# Reshaping an antibody interface on ribosomal protein bS6

The surface this antibody covers on cyanobacterial small ribosomal subunit protein bS6 is mostly helical, with a patch of strand alongside and a mix of hydrophobic and charged side chains. The binder is an Fv, a pair of heavy and light variable domains.

Target sequence: MIQSYETMYILRPDLAEERVGNQILKYRELLESYGATAMEIQNRGKRRLAYPIQKFQDGIYVQMNFDVTGEAIAPMERAMRLSEEVMRFMTLLSPRPKESAPVEA

Starting Fv: VH: QVQLVQSGAEVKKPGASVKVSCKASGYTPSFTAYNWMRQAPGQGLEWMGWIMVVYNRTTYADKFQGRVTFTLDTSISTAYMELSRLRSDDTAVYYCARIDLENGGYREYWGQGTLVTVSS VL: DVVMTQSPLSLPVTLGQPASISCRSSQSLTFYDNKYSLHWYLQKPGQSPQLLIYLASNRASGVPDRFSGSGSGTDFTLKISRVEAEDVGVYYCMQSYARPYTFGQGTKLEIK

Computed backbone of the complex, before any changes:
Amino acid sequence: MIQSYETMYILRPDLAEERVGNQILKYRELLESYGATAMEIQNRGKRRLAYPIQKFQDGIYVQMNFDVTGEAIAPMERAMRLSEEVMRFMTLLSPRPKESAPVEA
Amino acid sequence: QVQLVQSGAEVKKPGASVKVSCKASGYTPSFTAYNWMRQAPGQGLEWMGWIMVVYNRTTYADKFQGRVTFTLDTSISTAYMELSRLRSDDTAVYYCARIDLENGGYREYWGQGTLVTVSS
Amino acid sequence: DVVMTQSPLSLPVTLGQPASISCRSSQSLTFYDNKYSLHWYLQKPGQSPQLLIYLASNRASGVPDRFSGSGSGTDFTLKISRVEAEDVGVYYCMQSYARPYTFGQGTKLEIK
Repeated sequence: MIQSYETMYILRPDLAEERVGNQILKYRELLESYGATAMEIQNRGKRRLAYPIQKFQDGIYVQMNFDVTGEAIAPMERAMRLSEEVMRFMTLLSPRPKESAPVEA
Repeated sequence: QVQLVQSGAEVKKPGASVKVSCKASGYTPSFTAYNWMRQAPGQGLEWMGWIMVVYNRTTYADKFQGRVTFTLDTSISTAYMELSRLRSDDTAVYYCARIDLENGGYREYWGQGTLVTVSS
Repeated sequence: DVVMTQSPLSLPVTLGQPASISCRSSQSLTFYDNKYSLHWYLQKPGQSPQLLIYLASNRASGVPDRFSGSGSGTDFTLKISRVEAEDVGVYYCMQSYARPYTFGQGTKLEIK
């Protein structure tokens, strides 16, 4: 069953821009290998943490919205849990608004 | 410095299978993916799918689903593409391309291509 | 499938003059921030394709700075500031936003 998800993950703030991009690509491609579609990704930027994580006071917040079968979530979160770059993550069901009729060719 | 060397040209009859190899020289980074494309004579490029090395996950274009299989032998740094139940319209040059994300950027390497001719 | 439409399909150009190739997608290719899942390739005669530009605007390693990419959303452009003889070949745009990944029809650049 395909459902709409939102994952927010927080990267270490000391990553260069290219390394941030590589992390974003990594998780996008992993989700796509499970059939994920409608990927929307936002780099929300460096933001102050509510409390320090690993002695960092800031983190780079990335939000992903995607449609996939639930079987993709555990592998993605395991990859994030094992990552040295990802400090925290959370995935929620995030139903999308009902859309208008498709545009005709 | 990475080079991809593909197996040689093949001639096949309709209904047969072909397995194209793509051997990488040089180091193997922790994140990489192999893409497979083909190009029919005088035509543009068509993506067939890709395989992620670390996760051994595959994605096939719907058109090839059920006829194509990607595999890896990491011990010899070689990717394989096998296409079954060949038709004459599968005649094309088949390419592998490897995407590496570690050495300070996005790196993409292409094999030289493998001509597969399907004729009766 | 995301349809990629290139124009022109044939591009004769005088050595040393600029060239511009357009690529339009049937849907937005937004990856994140101001980055788009749109890439440009050159296939020189008798050779494999080679990456020129990735994520719409980033030059691949070893690509001369006379090549540049720009655009957003659904409309993208590859520019060559001064065409050289070695630039002859077929240029393809490719999207990696949605499966299947798809290529434009190709633009054949020739020296006239």

All structures and binding outcomes here come from computational prediction, and none is measured. Numbering runs sequentially along each chain, without an antibody numbering scheme. Each design is compared with the reference, the best design so far, and its replacements carry forward only if it becomes the new reference.

## 1. Heavy A33->T and light Y101->R

Relative to the starting Fv, heavy A33->T with light Y101->R greatly strengthens the predicted association. In CDR-L3, light Y101 hydrogen bonds to target E32, whereas the arginine forms a salt bridge with target E29. Heavy position 33, in CDR-H1, makes no steady contact before or after. Elsewhere, heavy F31 settles against target L30 and A79, and heavy W50 against target E32.

A positive charge plausibly suits this acidic stretch of helix, but neither replacement is tested alone. Both carry forward in the new reference.

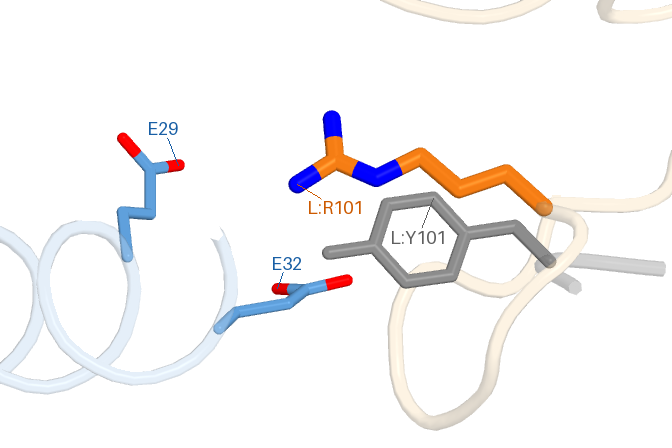
Light Y101->R beside target E29 and E32, with the old side chain gray, the new one orange and target residues blue. Here and below, any dashes link polar atoms that lie close in one sampled model; only those that persist from model to model count as bonds in the text.

## 2. Heavy L101->I

Under heavy L101->I, predicted binding is essentially unaffected. The CDR-H3 leucine rests on target L25 and K26, and isoleucine keeps both while reaching target N22. Meanwhile, heavy F31 trades target L30 and A79 for E29, and heavy R57 loses its packing with target S33. Gains and losses may cancel, and leucine stays.

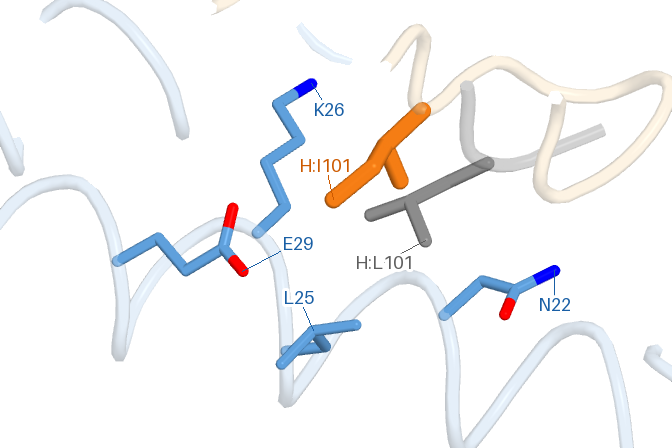
Heavy L101->I with target N22, L25, K26 and E29.

## 3. Heavy Y55->F

In predicted binding, the heavy Y55->F design is impaired. This CDR-H2 tyrosine lies against target L30 and P75 and hydrogen bonds to the P75 backbone. Phenylalanine preserves the packing but lacks the hydroxyl for that bond. A ring in this spot seems to fare better with its polar anchor, and the reference keeps tyrosine.

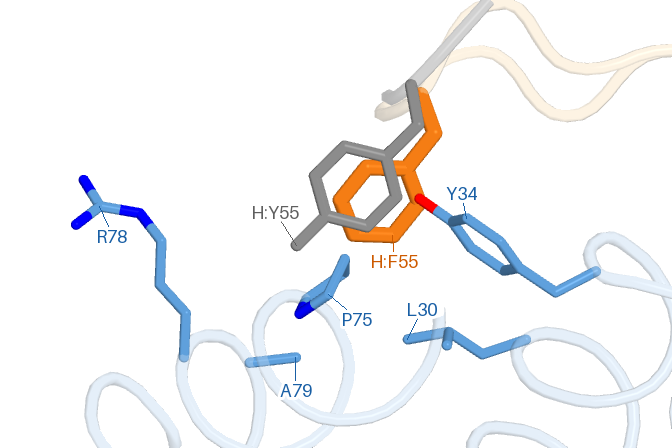
Heavy Y55->F with target L30, Y34, P75, R78 and A79.

## 4. Heavy L101->W and heavy Y106->N

The predicted consequence of heavy L101->W with heavy Y106->N is greatly weakened binding. In the reference, both CDR-H3 residues touch target L25, and the leucine also meets target K26. The new design cannot be placed reliably on the target, so its contacts are unknown. Crowding by tryptophan or loss of the tyrosine ring could be responsible. Neither replacement is kept.

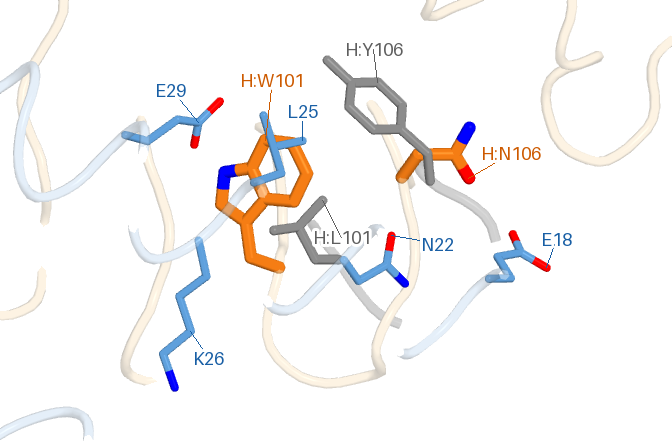
Heavy L101->W and Y106->N laid onto the reference pose, near target N22, L25 and K26.

## 5. Light S37->L

The computed affinity of the light S37->L design improves over the reference. Serine in CDR-L1 hydrogen bonds to target R28, while leucine presses against that same residue. Arginine has a hydrocarbon stem as well as a charged tip, and covering it may be worth more than a hydrogen bond that water can supply. Although heavy W50 loses contact with target E32, this design becomes the reference.

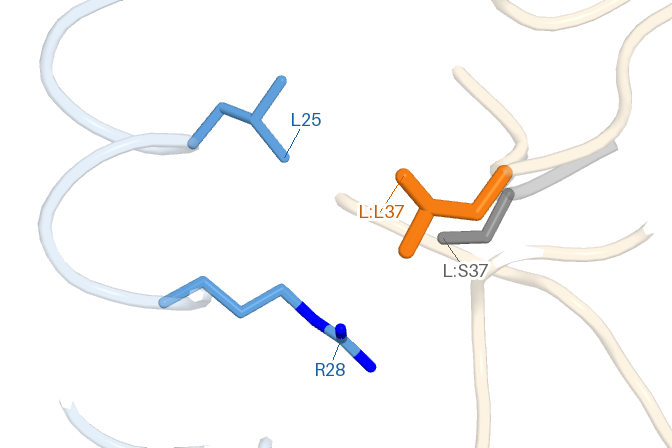
Light S37->L with target L25 and R28.

## 6. Light F31->L

In the light F31->L design, the modelled interaction is preserved. The CDR-L1 phenylalanine spans target I24, L25 and R28 on the helix and I41 on the strand. Leucine retains only I24 and R28, and light D33 loses its hydrogen bond to target N43. The contacts do not explain why these losses cost so little. Phenylalanine remains.

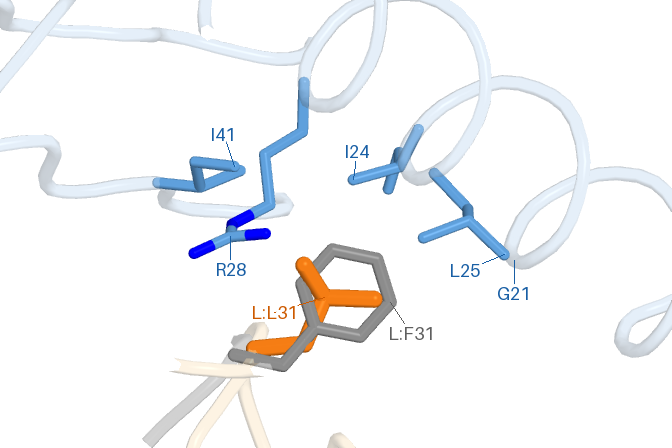
Light F31->L with target I24, L25, R28 and I41.

## 7. Light F31->I and light Y32->F

Compared with the reference, light F31->I with light Y32->F greatly weakens the predicted association. Isoleucine touches only target R28, giving up I24, L25 and I41. Next door, phenylalanine holds target I24 and I41 but loses the tyrosine's contacts with G21 and N43.

CDR-L1 thus covers less of the junction between helix and strand, a likely cause of the decline. The cost cannot be divided between the replacements, and both are dropped.

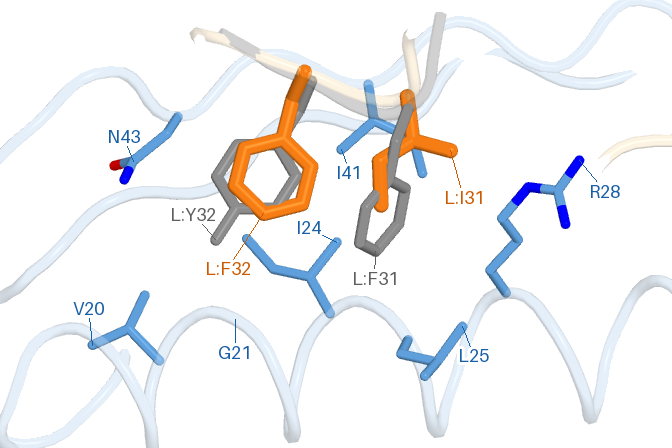
Light F31->I and Y32->F with target G21, I24, L25, R28, I41 and N43.

## 8. Light R99->F

With light R99->F, binding is predicted to be better. In the current reference, this CDR-L3 arginine has no stable partner on the target. Phenylalanine lies against target E32, probably using the carbon portion of the glutamate as a packing surface. Light R101 also comes close to target R28, a potentially repulsive pairing of positive charges. The design nevertheless becomes the reference.

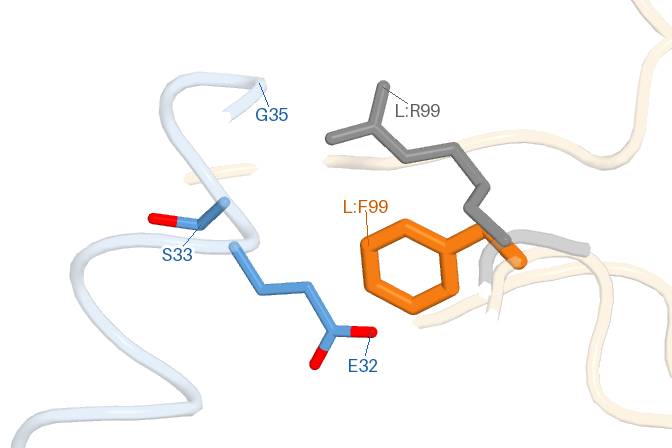
Light R99->F with target E32, S33 and G35.

## 9. Light Y54->T

As far as predicted binding goes, the light Y54->T design is about unchanged. This framework tyrosine hydrogen bonds to target E18, and the shorter threonine makes no lasting contact. The bond appears to contribute little, perhaps because water serves the glutamate equally well. Tyrosine stays.

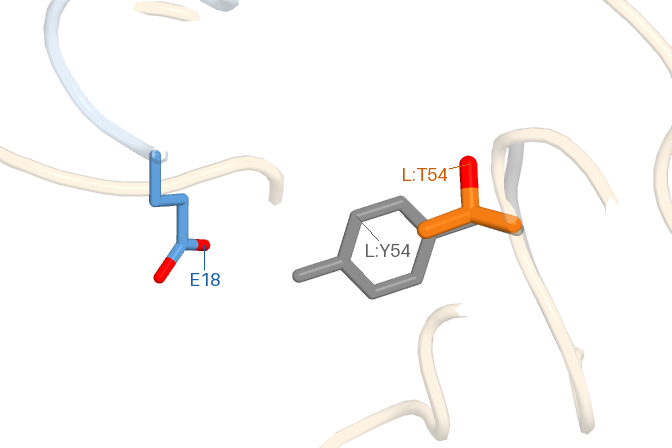
Light Y54->T with target E18.

## 10. Light F31->Q

Light F31->Q results in weaker computed binding. Glutamine keeps target I41 but leaves I24, L25 and R28. Its neighbours suffer too: light Y32 loses its packing and backbone hydrogen bond at target G21, and light D33 its bond to target N43.

New contacts, heavy Y55 against target Y34 and a salt bridge from heavy R57 to target E71, do not compensate. A polar amide seems poorly matched to this largely hydrophobic patch, and it is not kept.

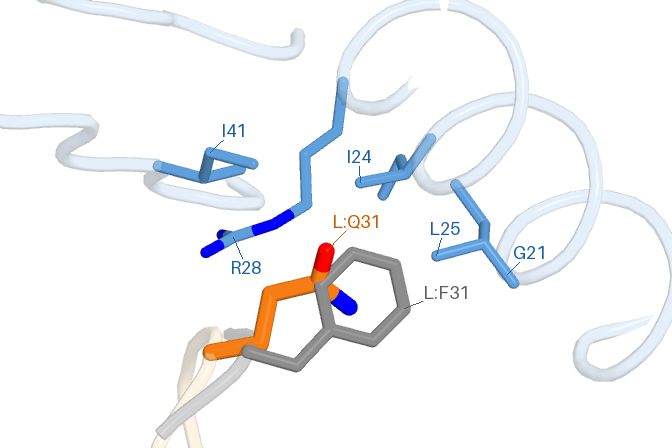
Light F31->Q with target G21, I24, L25, R28 and I41.

## 11. Light A98->Y

The modelled affinity of the light A98->Y design declines relative to the reference. Alanine in CDR-L3 only grazes target E32, and tyrosine finds no steady contact. Light R101 is no longer close to target R28, which ought to help, so the contacts do not explain the result. The loop may accommodate a large ring poorly here. Alanine remains.

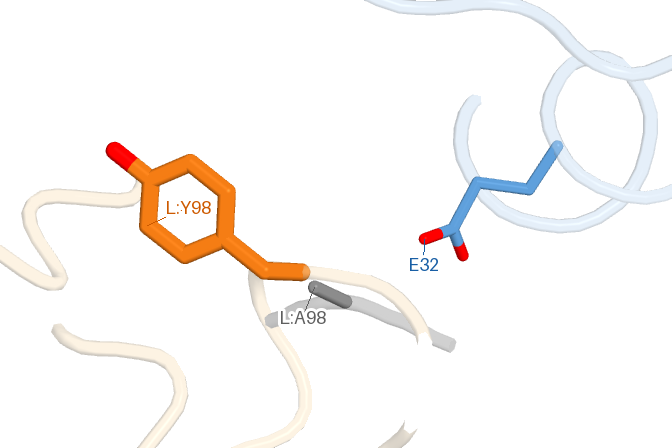
Light A98->Y with target E32.

## 12. Heavy F31->W

In the heavy F31->W design, the predicted interaction holds steady. The CDR-H1 phenylalanine sits against target K26, L30 and A79, and tryptophan keeps these while adding target Y27. The smaller ring apparently covers the useful surface already, and it stays in the reference.

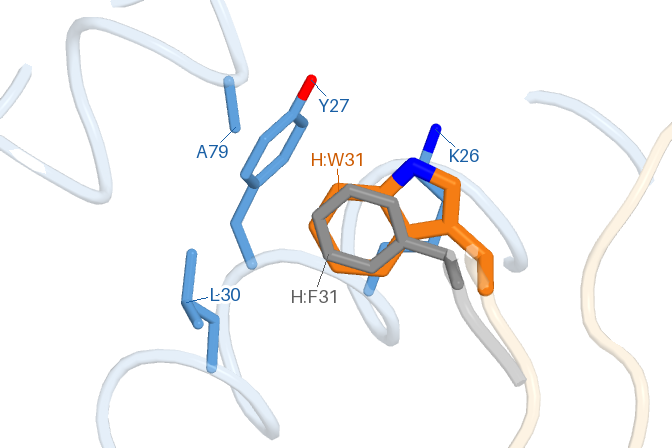
Heavy F31->W with target K26, Y27, L30 and A79.

## 13. Heavy T33->I and heavy Y106->W

Against the reference, heavy T33->I with heavy Y106->W does not appreciably alter the computed association. Isoleucine turns a glancing contact with target E29 into firmer packing, and tryptophan meets target L25 as tyrosine does. Heavy L101, however, loses target K26. The replacements may be individually neutral or may offset each other, and neither carries forward.

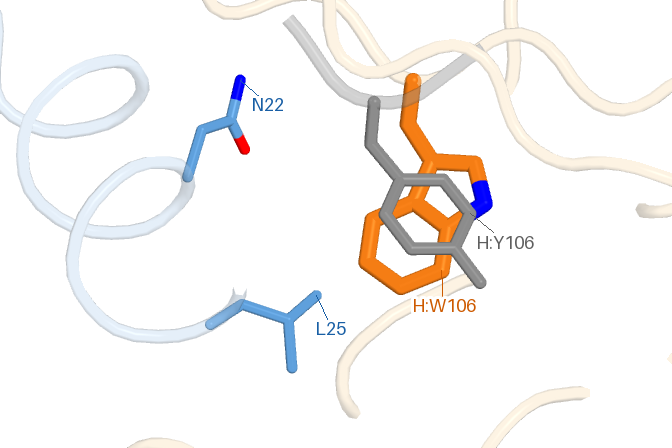
Heavy Y106->W with target N22 and L25.

## 14. Light Y97->T

Under light Y97->T, binding is expected to stay about the same. This CDR-L3 residue hydrogen bonds to target R28 through its own backbone, and threonine does likewise. A main-chain contact can survive a change of side chain if the loop keeps its shape, which likely explains the tolerance. The reference is unchanged.

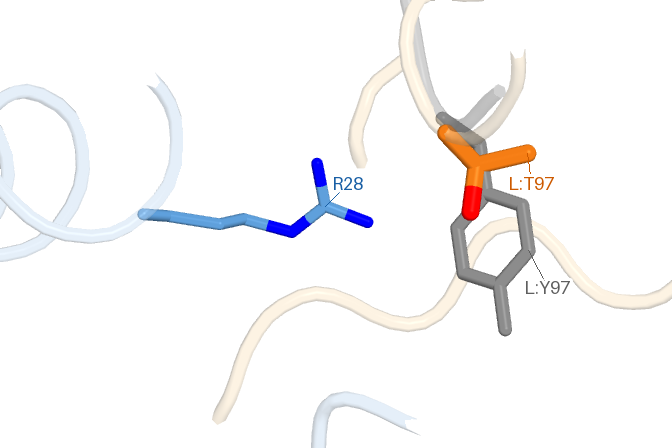
Light Y97->T with target R28.

## 15. Light Y32->D

In modelled binding, the light Y32->D design is severely impaired. Tyrosine hydrogen bonds to the backbone of target G21 and fits against G21, I24, I41 and N43. Aspartate merely brushes I24, I41 and N43. Light F31 also loses target I41, light D33 its bond to target N43, and heavy F31 its contact with target A79.

Heavy Y55, heavy R57 and light K35 pick up target Y34, E71 and G21, respectively, without rescuing the design. A short, charged side chain probably cannot fill the ring's place among hydrophobic neighbours. Tyrosine is retained.

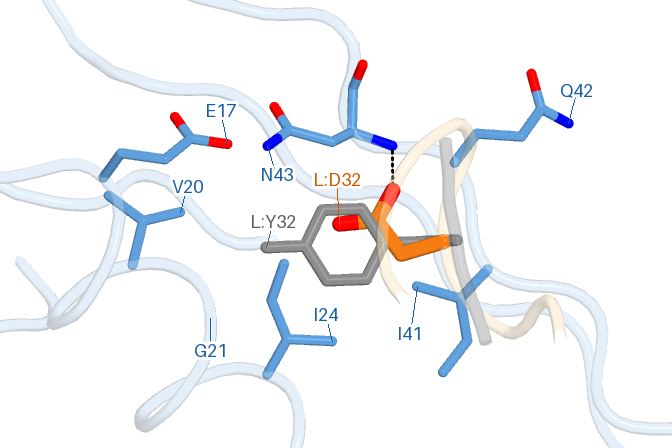
Light Y32->D with target G21, I24, I41 and N43.

## 16. Heavy Y55->G and heavy N103->Q

The computed consequence of heavy Y55->G with heavy N103->Q is preserved binding. Glycine gives up target L30 and P75, including the backbone hydrogen bond, and glutamine in CDR-H3 loses the asparagine's contact with target R19. Heavy W50 gains packing with target S33.

These contacts do not readily explain the tolerance, given the cost of phenylalanine in design 3. Removing the ring may differ from leaving it unanchored, but the second replacement and the changed reference cloud the comparison. Neither replacement is adopted.

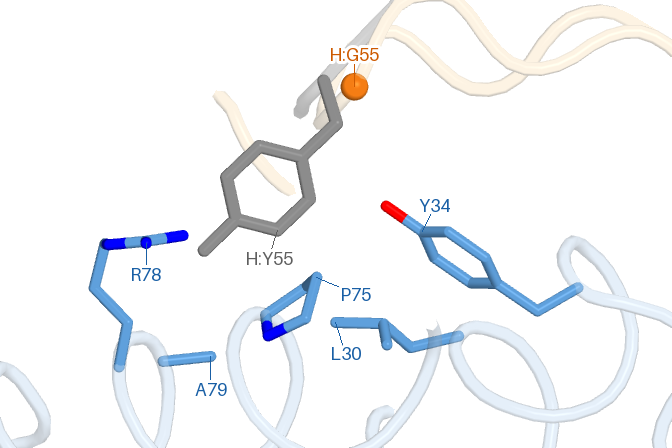
Heavy Y55->G with target L30, Y34, P75, R78 and A79.

## 17. Heavy N103->M

The predicted affinity of the heavy N103->M design is on par with the reference. Asparagine leans on target R19, whereas methionine, like glutamine, makes no persistent contact. This single replacement suggests that touching target R19 adds little. Asparagine stays.

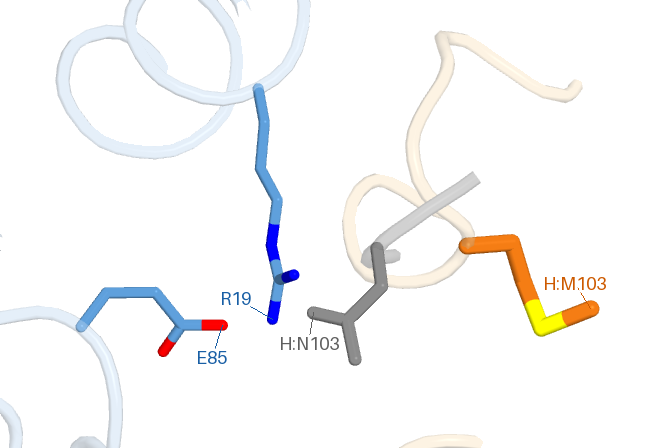
Heavy N103->M with target R19 and E85.

## 18. Heavy R57->M

In the heavy R57->M design, the computed interaction is weakened. The CDR-H2 arginine lies along target S33 and Y34 and hydrogen bonds to the S33 backbone. Methionine reproduces the packing, but its side chain cannot donate a hydrogen bond, which probably accounts for the loss. Arginine is kept.

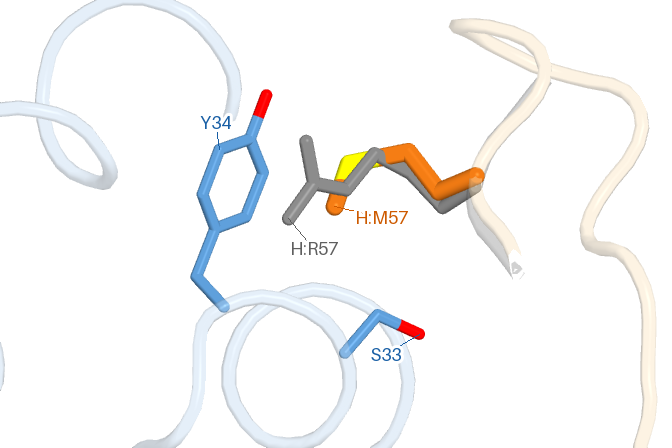
Heavy R57->M with target S33 and Y34.

## What this target wants from a binder

The best overall is design 8, which carries heavy A33->T and light S37->L, R99->F and Y101->R. It is predicted to bind far better than the start, and its interface is modelled with confidence.

Final Fv: VH: QVQLVQSGAEVKKPGASVKVSCKASGYTPSFTTYNWMRQAPGQGLEWMGWIMVVYNRTTYADKFQGRVTFTLDTSISTAYMELSRLRSDDTAVYYCARIDLENGGYREYWGQGTLVTVSS VL: DVVMTQSPLSLPVTLGQPASISCRSSQSLTFYDNKYLLHWYLQKPGQSPQLLIYLASNRASGVPDRFSGSGSGTDFTLKISRVEAEDVGVYYCMQSYAFPRTFGQGTKLEIK

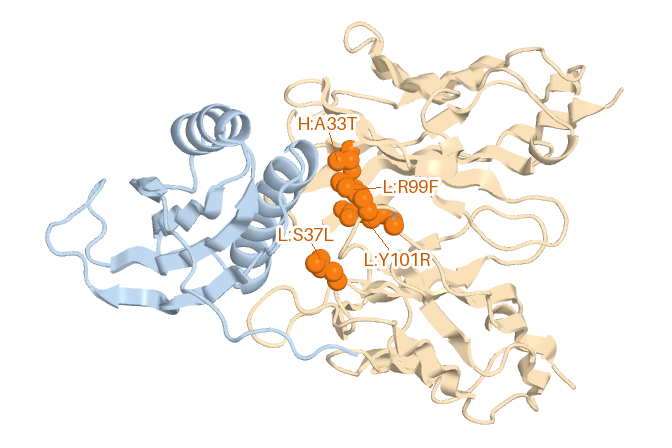
The whole final complex, with the target pale blue, the binder pale orange and side chains that differ from the start as orange spheres.

The predictions favor hydrophobic cover where target I24 and L25 meet the strand at I41. Light position 32 does best with tyrosine, and light 31 with phenylalanine or leucine. Farther along the helix, they favor packing against charged residues, with light L37 on target R28 and light F99 on target E32. Light R101, favored jointly with heavy T33, supplies a positive charge whose salt bridge is with target E32 in the final model.

On the heavy chain, the predictions favor an aromatic ring at 31 over target L30, leucine or isoleucine at 101 and an aromatic at 106 beside target L25, and arginine at 57 to bond with the target backbone. Tyrosine is preferred to phenylalanine at heavy 55, although glycine is tolerated in one pairing. Light 54, light 97 and heavy 103 accept the replacements tried.

The predictions argue against glutamine at light 31, aspartate at light 32 and a bulky ring at light 98. They also disfavor pairing light I31 with F32, or heavy W101 with N106. Added contact alone does not reliably improve predicted binding, so preserving the CDR-L1 patch comes before enlarging side chains elsewhere.